Biochemist: The target is a DNA-binding MarR family transcriptional regulator from Actinomycetes, possibly just one domain of it: MELDNAVFHLLRRALQEHTANWQAQLPRMTKPQYAVLRAVYEHPGLEQAALGQLAAIDKATLASLLLRLEQRGLLLRTVDAGDRRRRLLQLTDEGRATLEQAAPVADSVDSAMLERLHLHERDQLRQLLGKLTAPPESAPEAESPGTRH

The starting minibinder is: QRPSGLSEKEYKDFIEALEVALDWFFDGFLNSYDDDEDDDDVDKKLKKIFDKKFKPVFEKYKDKMPPKELKAYLLAYYIKAYNEVEDYRRLRRQ

Computed backbone of the complex, before any changes:
Amino acid sequence: MELDNAVFHLLRRALQEHTANWQAQLPRMTKPQYAVLRAVYEHPGLEQAALGQLAAIDKATLASLLLRLEQRGLLLRTVDAGDRRRRLLQLTDEGRATLEQAAPVADSVDSAMLERLHLHERDQLRQLLGKLTAPPESAPEAESPGTRH
Amino acid sequence: QRPSGLSEKEYKDFIEALEVALDWFFDGFLNSYDDDEDDDDVDKKLKKIFDKKFKPVFEKYKDKMPPKELKAYLLAYYIKAYNEVEDYRRLRRQ
């Protein structure tokens, strides 16, 4: 099988280009750092373990990202009053401002690459990647295909 | 302490450049990390990625401050990068 036709080689190349474009437009923030800030912004008070599941970031990587973002003054970790083993996450004012400035740029990086595809192809790609990333037992059932988009 | 030959604004820009390079160093290291690498392999990878990510900072500032001072900052950031990698590896083993 030629490398140019391998699906996962194509995905790797797409992600490499996306990272290069991201770094050119958002040099102050890596993609995982943005994902963490976005998740905390959308879910104030989110528990650290829940963030790892939401952002699909393993525990050790997440711990390192959070330490770095906390050192930059962009987020705070507090102990849950009801359970001291739980860490709750909030953006600082600086973290919120940084994310709000970064978000439209991040969206632009995404859309610039997606503009290579027609709108229906973008939807199709999203659906196909959703199938690839779903656990095999939890893949969407086909029992109601005519009522879903 | 601020290096000779840099204004306050230039110093802030310089530190910003070092911090940015450190963030992208750690991102690059994580994307290539292999749990089966021994300490020698990790040290070689760490140095290779550090040199790559910090080269733009070196090139931008090598003619704007004394070489001894620039090297001291790069060494301090190499130690920071090394310590962050070791902390990450320790967490991975838990």
């Amino acid at each position: 099988m030629e490398l140019d036709n391998a699906v996962f080689h194509l995905l790797r190349r797409a992600l490499q280009e996306h990272t290069a474009n991201w770094q050119a437009q958002l040099p102050r923030m890596t993609k995982p750092q943005y994902a963490v800030l976005r998740a905390v912004y959308e879910h104030p008070g989110l528990e650290q373990a829940a963030l790892g599941q939401l952002a699909a970031i393993d525990k050790a990587t997440l711990a390192s990202l959070l330490l770095r973002l906390e050192q930059r003054g962009l987020l705070l970790r507090t102990v849950d009053a009801g359970d001291r083993r739980r860490r709750l996450l909030q953006l600082t004012d600086e973290g919120r401002a940084t994310l709000e400035q970064a978000a439209p740029v991040a969206d632009s990086v995404d859309s610039a690459m997606l503009e290579r595809l027609h709108l229906h192809e973008r939807d199709q790609l999203r659906q196909l990647l959703g199938k690839l990333t779903a656990p095999p037992e939890s893949a969407p059932e086909a029992e109601s295909p005519g009522t879903r988009h | 302490q601020r290096p000779s030959g840099l204004s306050e604004k230039e110093y802030k820009d310089f530190i910003e450049a070092l911090e940015v390079a450190l963030d992208w160093f750690f991102d690059g290291f994580l994307n290539s990390y292999d749990d089966d690498e021994d300490d020698d392999d990790v040290d070689k990878k760490l140095k290779k990625i550090f040199d790559k990510k910090f080269k733009p900072v070196f090139e931008k500032y090598k003619d704007k401050m004394p070489p001894k001072e620039l090297k001291a900052y790069l060494l301090a950031y190499y130690i920071k990068a090394y310590n962050e990698v070791e902390d990450y590896r320790r967490l991975r083993r838990q």

Structural biologist: All the structures and binding effects here come from computation rather than measurement.

Biochemist: How does the binder variant with Trp24His and Phe26Gly stack up against the starting sequence?

Structural biologist: It is predicted to fall behind. Both positions lie in the binder's first helix. Trp24 rests against target Thr19, Trp22, Gln23 and Thr30; the smaller histidine keeps the hydrogen bond to the backbone of target Pro27 but gives up that broad contact. Gly26 loses the contact with target Ser64 and may also destabilize the helix.

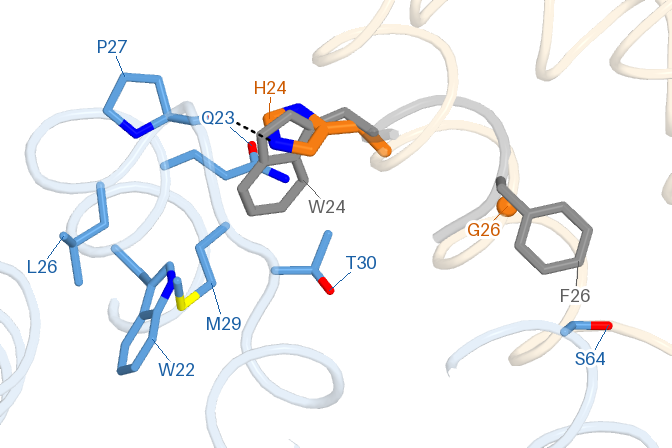
Trp24His and Phe26Gly near target Trp22, Pro27 and Ser64, with old side chains gray, new ones orange and target residues blue. In every panel, a dashed line is a polar contact in that particular model; only those that persist from model to model count as bonds in the text.

Biochemist: What do Glu19Ile and Asp23Ala do to the interaction?

Structural biologist: They are predicted to loosen it greatly, leaving no reliable bound structure. Both original acids form salt bridges with target Arg68, and Asp23 also pairs with target Arg72 and hydrogen-bonds to Gln33. Nonpolar replacements would leave those arginines without their partners.

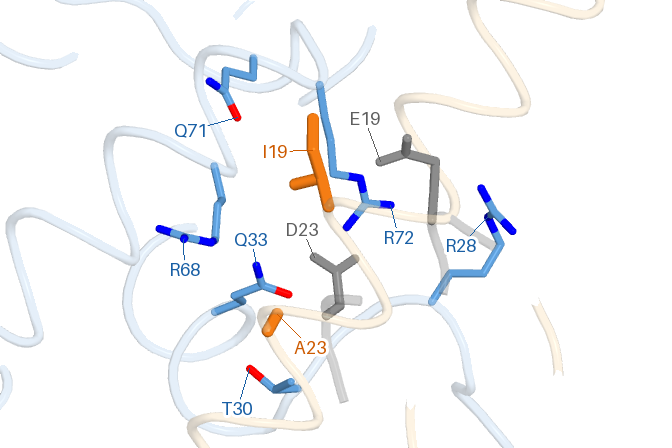
Glu19Ile and Asp23Ala beside target Gln33, Arg68 and Arg72.

Biochemist: Is binding gained or reduced with Glu16Tyr, Val20Gln, Asp27Gly and Tyr88Ile?

Structural biologist: Sharply reduced, by prediction, and the binder's placement becomes uncertain. In the parent sequence, Glu16 and Val20 lie against Arg28 in a target loop, with Glu16 forming a salt bridge. Asp27 meets target Thr30, and Tyr88, in the binder's third helix, meets target Ala60. With all of these altered, no single mutation can be blamed.

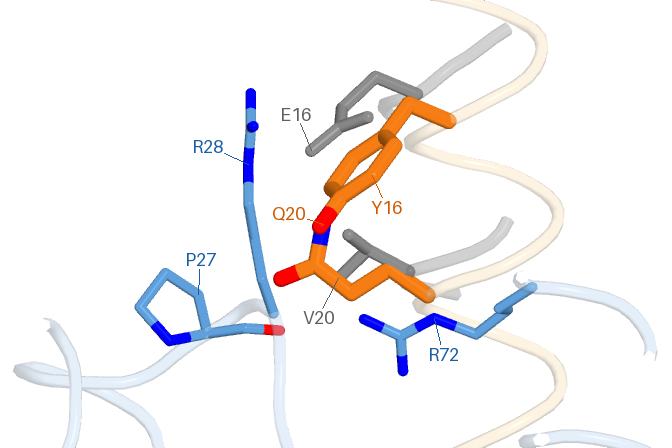
Glu16Tyr and Val20Gln near target Pro27 and Arg28.

Biochemist: What happens when the binder carries Glu16Asn, Leu22Gln, Asp27Glu and Leu91Lys?

Structural biologist: Predicted binding deteriorates badly, with no dependable docking. Asn16 cannot form the salt bridge to target Arg28, and Gln22 puts a polar group where leucine lay against target Arg68. Glu27 lengthens the acid by target Thr30, while Lys91 brings charge to the edge of the target's Ala60 helix. Any of these could contribute.

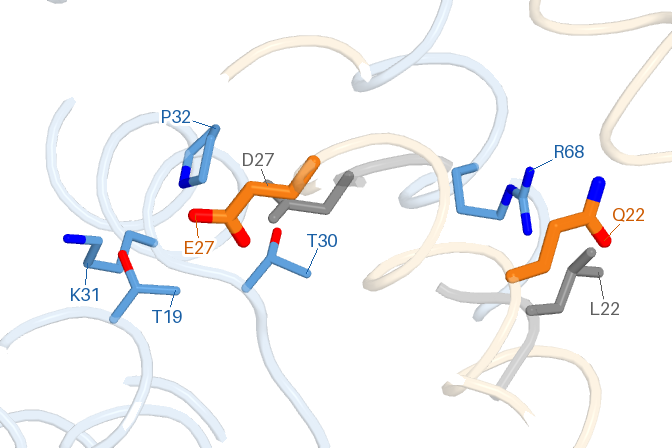
Leu22Gln and Asp27Glu near target Thr30, Pro32 and Arg68.

Biochemist: How does a variant with Glu16Val, Glu19Ser, Glu84His and Leu91Gln compare with the parent sequence?

Structural biologist: It comes out far behind in the predictions, without a trustworthy complex. Glu84 and Leu91 only graze the target, but Glu16 and Glu19 pair with target Arg28 and Arg68. Removing acids from a surface facing arginines is a plausible cause.

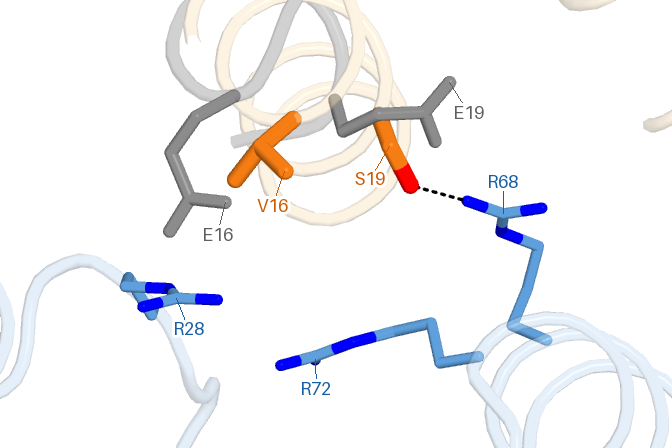
Glu16Val and Glu19Ser facing target Arg28, Arg68 and Arg72.

Biochemist: Tell me what Glu16Ile, Trp24Tyr, Leu46Ile and Pro67Lys do to the interaction.

Structural biologist: They are expected to loosen it. Ile16 loses the salt bridge and only brushes target Arg28. Tyr24 hydrogen-bonds to the backbone of target Leu26 and Met29, but no longer reaches Thr19 or Trp22, so tryptophan's larger ring may fill this site better. Binder positions 46 and 67 stay off the interface.

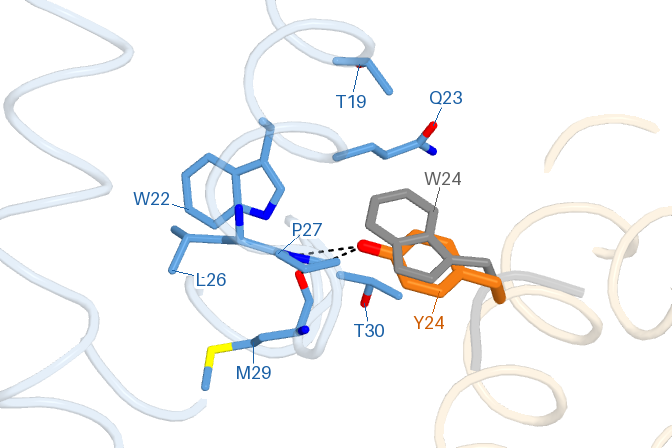
Trp24Tyr among target Thr19, Trp22, Leu26 and Met29.

Biochemist: Do Phe26Tyr and Leu91Gly gain binding or reduce it?

Structural biologist: They reduce the predicted binding. Tyr26 sits against target Ser64 much as phenylalanine does, and Gly91 loses a faint contact with the same target helix. Binder Glu19 also loses its backbone hydrogen bond with target Arg68. These small changes don't clearly explain the drop, though glycine may weaken the third helix.

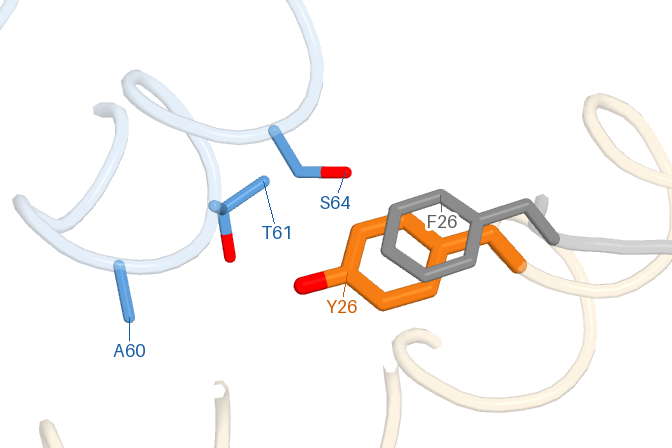
Phe26Tyr beside target Ala60, Thr61 and Ser64.

Biochemist: What happens to binding with Asp87Phe and Tyr88Phe?

Structural biologist: It probably improves. Asp87 has no lasting contact with the target, whereas Phe87 lies against target Ala63 and Ser64. Phe88 keeps the contact with target Ala60 and adds Thr61. Small side chains leave this target helix exposed, which likely suits broad nonpolar rings. This variant becomes the parent sequence.

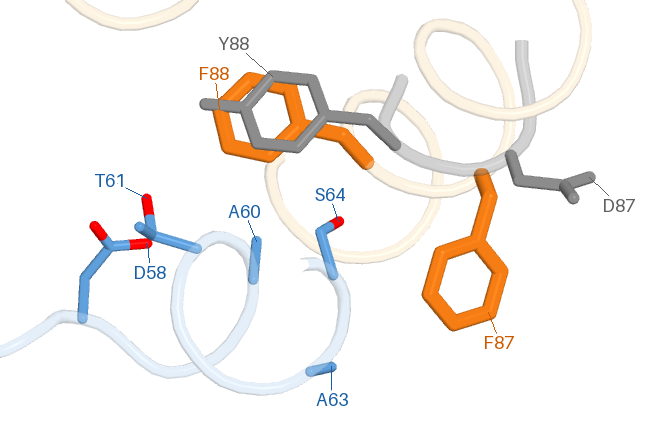
Asp87Phe and Tyr88Phe against target Ala60, Thr61, Ala63 and Ser64.

Biochemist: How does the variant with Val20Gly and Glu84Asn stack up against that new parent?

Structural biologist: Ahead of it, according to the prediction. Gly20 only skims target Pro27 and Arg28, and binder Glu16 loses its close fit against Arg28. Asn84 gives up a salt bridge that Glu84 makes with target Arg68 in this parent. Binder Trp24 gains contact with target Thr19, perhaps because the helix settles differently, but the contacts don't really explain the gain. Both mutations are carried forward.

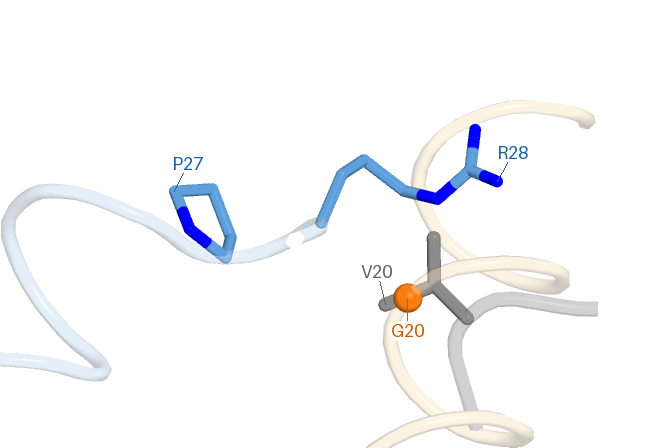
Val20Gly next to target Pro27 and Arg28.

Biochemist: What do Phe87Ser and Leu91Trp do to the interaction?

Structural biologist: They loosen it substantially in the model. Phe87 now covers target Ala63, Ser64 and Leu67, and serine reaches none of them. Trp91 keeps leucine's contact with target Ala60 and adds Lys59, which apparently cannot make up for the missing ring at 87.

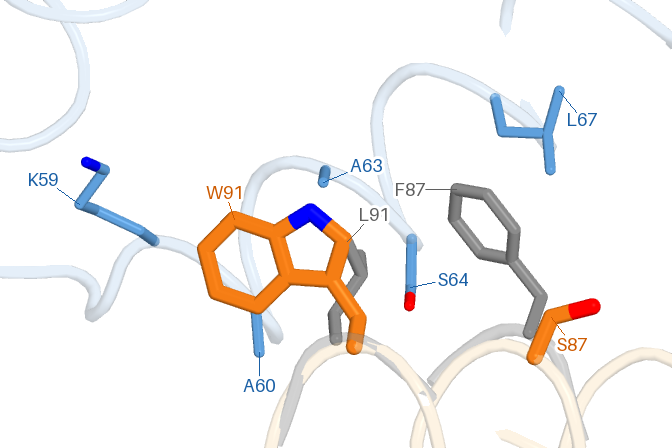
Phe87Ser and Leu91Trp along target Lys59, Ala60, Ala63 and Leu67.

Biochemist: Is binding gained or reduced with Glu19Trp and Trp24Leu?

Structural biologist: Predicted binding is greatly reduced, and no convincing complex emerges. Trp19 cannot replace the salt bridge to target Arg68. Leu24 has neither the ring that spreads over target Trp22 and Gln23 nor the NH that bonds to the Pro27 backbone. Two likely anchors disappear together.

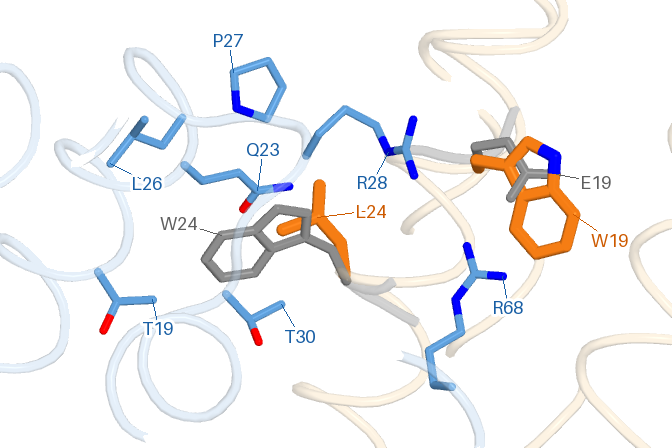
Glu19Trp and Trp24Leu overlaid on the parent's pose, near target Gln23, Pro27 and Arg68.

Biochemist: What happens when the binder carries Asp23Tyr and Phe88Ser?

Structural biologist: Binding probably deteriorates severely; the binder has no well-defined position. In this parent, Asp23 pairs with target Arg28, Arg68 and Arg72 and hydrogen-bonds to Gln33. A bulky neutral ring seems ill suited to that positive cluster, and Ser88 removes the ring covering target Ala60 and Thr61.

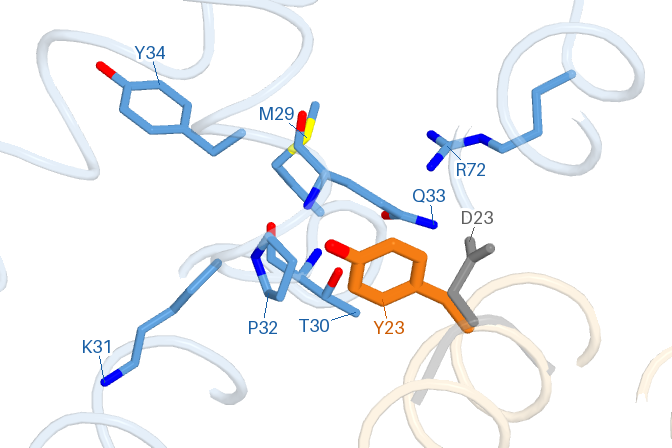
Asp23Tyr overlaid on the parent's pose, near target Gln33 and Arg72.

Biochemist: Where does the variant with Glu19Asp and Asn84Leu stand against the parent sequence?

Structural biologist: It is predicted to be ahead. The shorter Asp19 keeps the salt bridge to target Arg68, though not the backbone hydrogen bond, and trades contact with target Arg28 for Arg72. Asn84 only grazes target Gln71, while Leu84 lies against Arg68, whose long stem plausibly suits a nonpolar neighbor. Binder Glu16 settles back against Arg28, and Trp24 adds target Met29. This is the new parent sequence.

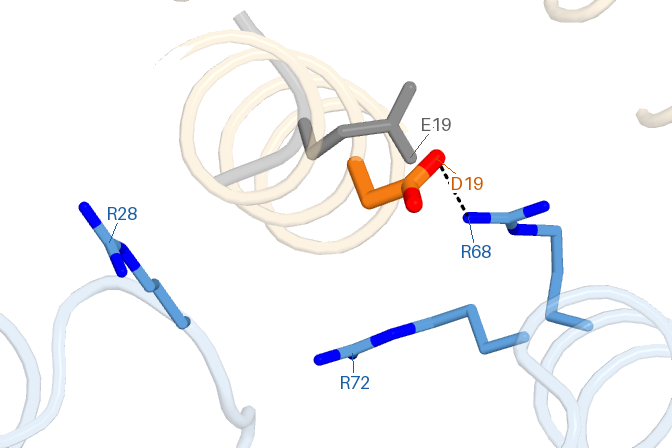
Glu19Asp among target Arg28, Arg68 and Arg72.

Biochemist: Tell me what Asp19Thr and Leu22Phe do to the interaction.

Structural biologist: The prediction is a much looser interaction, with no credible binding arrangement. Both positions face target Arg68. Threonine removes the charge that pairs with it, and phenylalanine may crowd the space leucine fills.

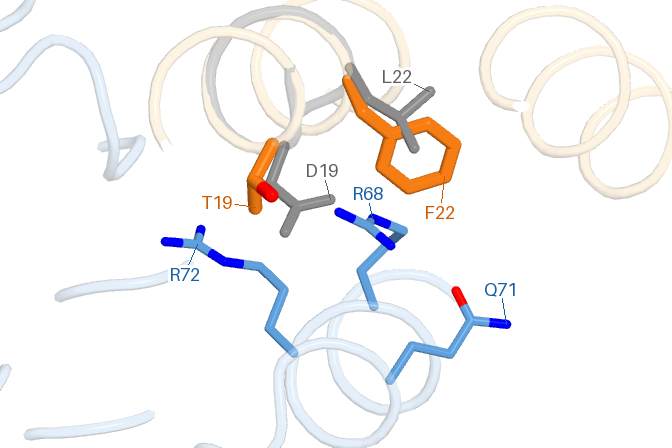
Asp19Thr and Leu22Phe overlaid on the parent's pose, by target Arg68 and Arg72.

Biochemist: Is binding gained or reduced with Leu22Tyr and Phe87Ile?

Structural biologist: Reduced, as modelled. Tyr22 still touches target Arg68, but that arginine loses its salt bridge with binder Asp19 and its contact with Leu84, suggesting that the ring disturbs the arrangement. Ile87 keeps target Leu67 but misses Ala63 and Ser64.

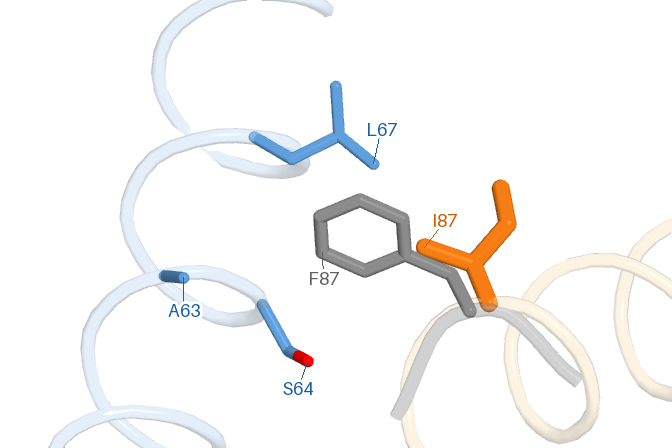
Phe87Ile beside target Ala63, Ser64 and Leu67.

Biochemist: What happens to binding with Phe87Gln and Phe88Val?

Structural biologist: It probably deteriorates a great deal. Gln87 retains only target Leu67, and Val88 leaves Ala60 and Thr61, just skimming Ser64. Binder Leu84 also slips off target Arg68. A new hydrogen bond from binder Arg92 to target Thr61 seems poor compensation for losing both rings.

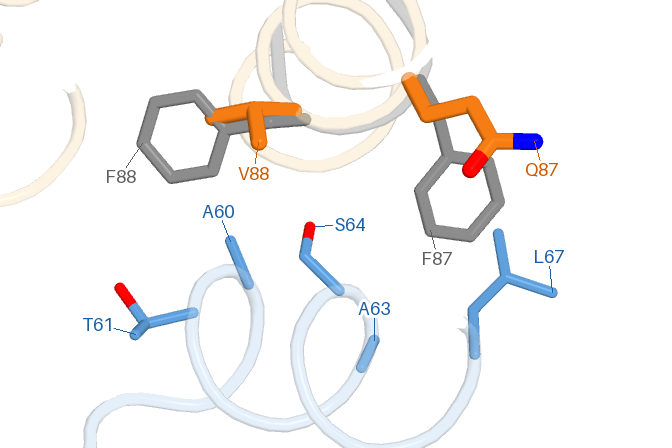
Phe87Gln and Phe88Val along the target helix from Ala60 to Leu67.

Biochemist: How does a variant with Glu16Leu, Ala17Asp, Asp27Tyr and Lys53Glu stack up?

Structural biologist: Ahead of the parent sequence, by prediction. Leu16 stays against target Arg28 and removes a possible repulsion with target Glu94, while Asp17 takes over the salt bridge to Arg28. The earlier replacements at 16 had no such new acid next door. Asp27 makes only glancing contacts in this parent, but Tyr27 lies against target Thr19, Thr30 and Pro32 and hydrogen-bonds to Thr19. Glu53, in the second helix, adds a hydrogen bond to target Gln23. Their separate contributions are unknown, and all four are carried forward.

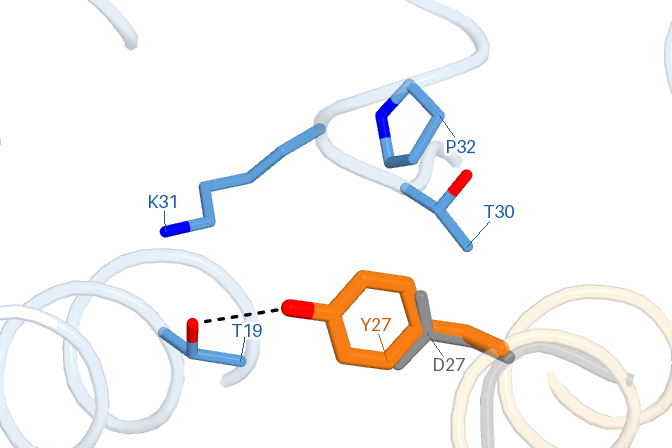
Asp27Tyr near target Thr19, Thr30 and Pro32.

Biochemist: What do Asp17Gly, Asp19Gly, Phe26Tyr and Phe88Met do to the interaction?

Structural biologist: They are predicted to loosen it markedly. The glycines erase salt bridges to target Arg28 and Arg68 and may destabilize the first helix. Met88 only brushes target Ala60. New hydrogen bonds, from Tyr26 to target Ser64 and from binder Arg92 to target Thr61, apparently don't offset those losses.

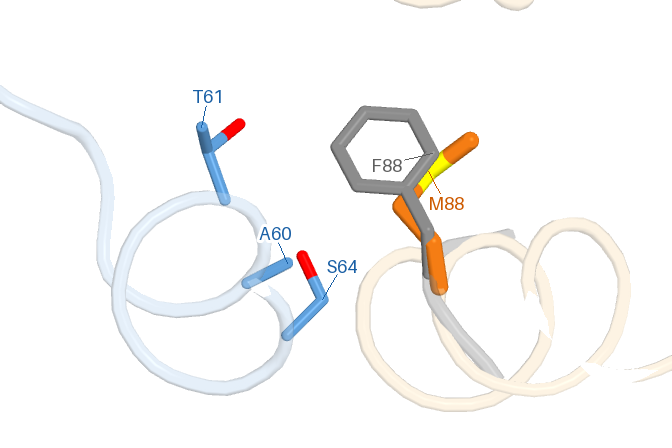
Phe88Met beside target Ala60, Thr61 and Ser64.

Biochemist: Which design is best overall?

Structural biologist: The one carrying Glu16Leu, Ala17Asp, Glu19Asp, Val20Gly, Asp27Tyr, Lys53Glu, Glu84Leu, Asp87Phe and Tyr88Phe. It is predicted to bind far better than the start, with a confidently modelled interface. Its sequence is: QRPSGLSEKEYKDFILDLDGALDWFFYGFLNSYDDDEDDDDVDKKLKKIFDKEFKPVFEKYKDKMPPKELKAYLLAYYIKAYNLVEFFRRLRRQ

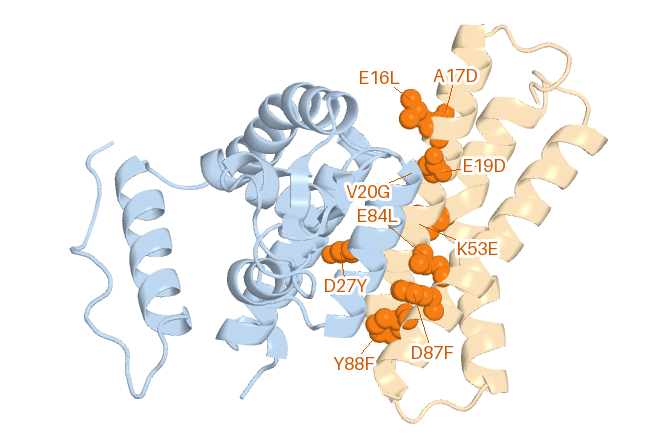
The final complex, with the target pale blue, the binder pale orange and side chains that differ from the start as orange spheres.

Biochemist: So what does this target want from a binder?

Structural biologist: The predictions favor acids and nonpolar side chains working together around its arginines. Binder Asp19 and Asp23 pair with target Arg68, Asp23 also reaches Arg72, and Leu22 and Leu84 lie alongside Arg68. Target Arg28 gets similar treatment from binder Asp13, Asp17 and Leu16.

They also favor large rings on two patches. Binder Trp24 and Tyr27 cover the region around target Thr19 and Thr30, each adding a hydrogen bond. Phe87 and Phe88 cover the target helix from Ala60 to Leu67, supported by Phe26 and Leu91, with binder Arg92 pairing with target Asp58 at the edge.

Mutations always come in groups here, so conclusions about single positions are inferences. Still, the predictions argue against removing the charge at 19 or 23, dropping the acid at 16 without supplying another nearby, swapping Leu22 for a ring or polar group, and replacing the rings at 24, 87 or 88 with smaller side chains.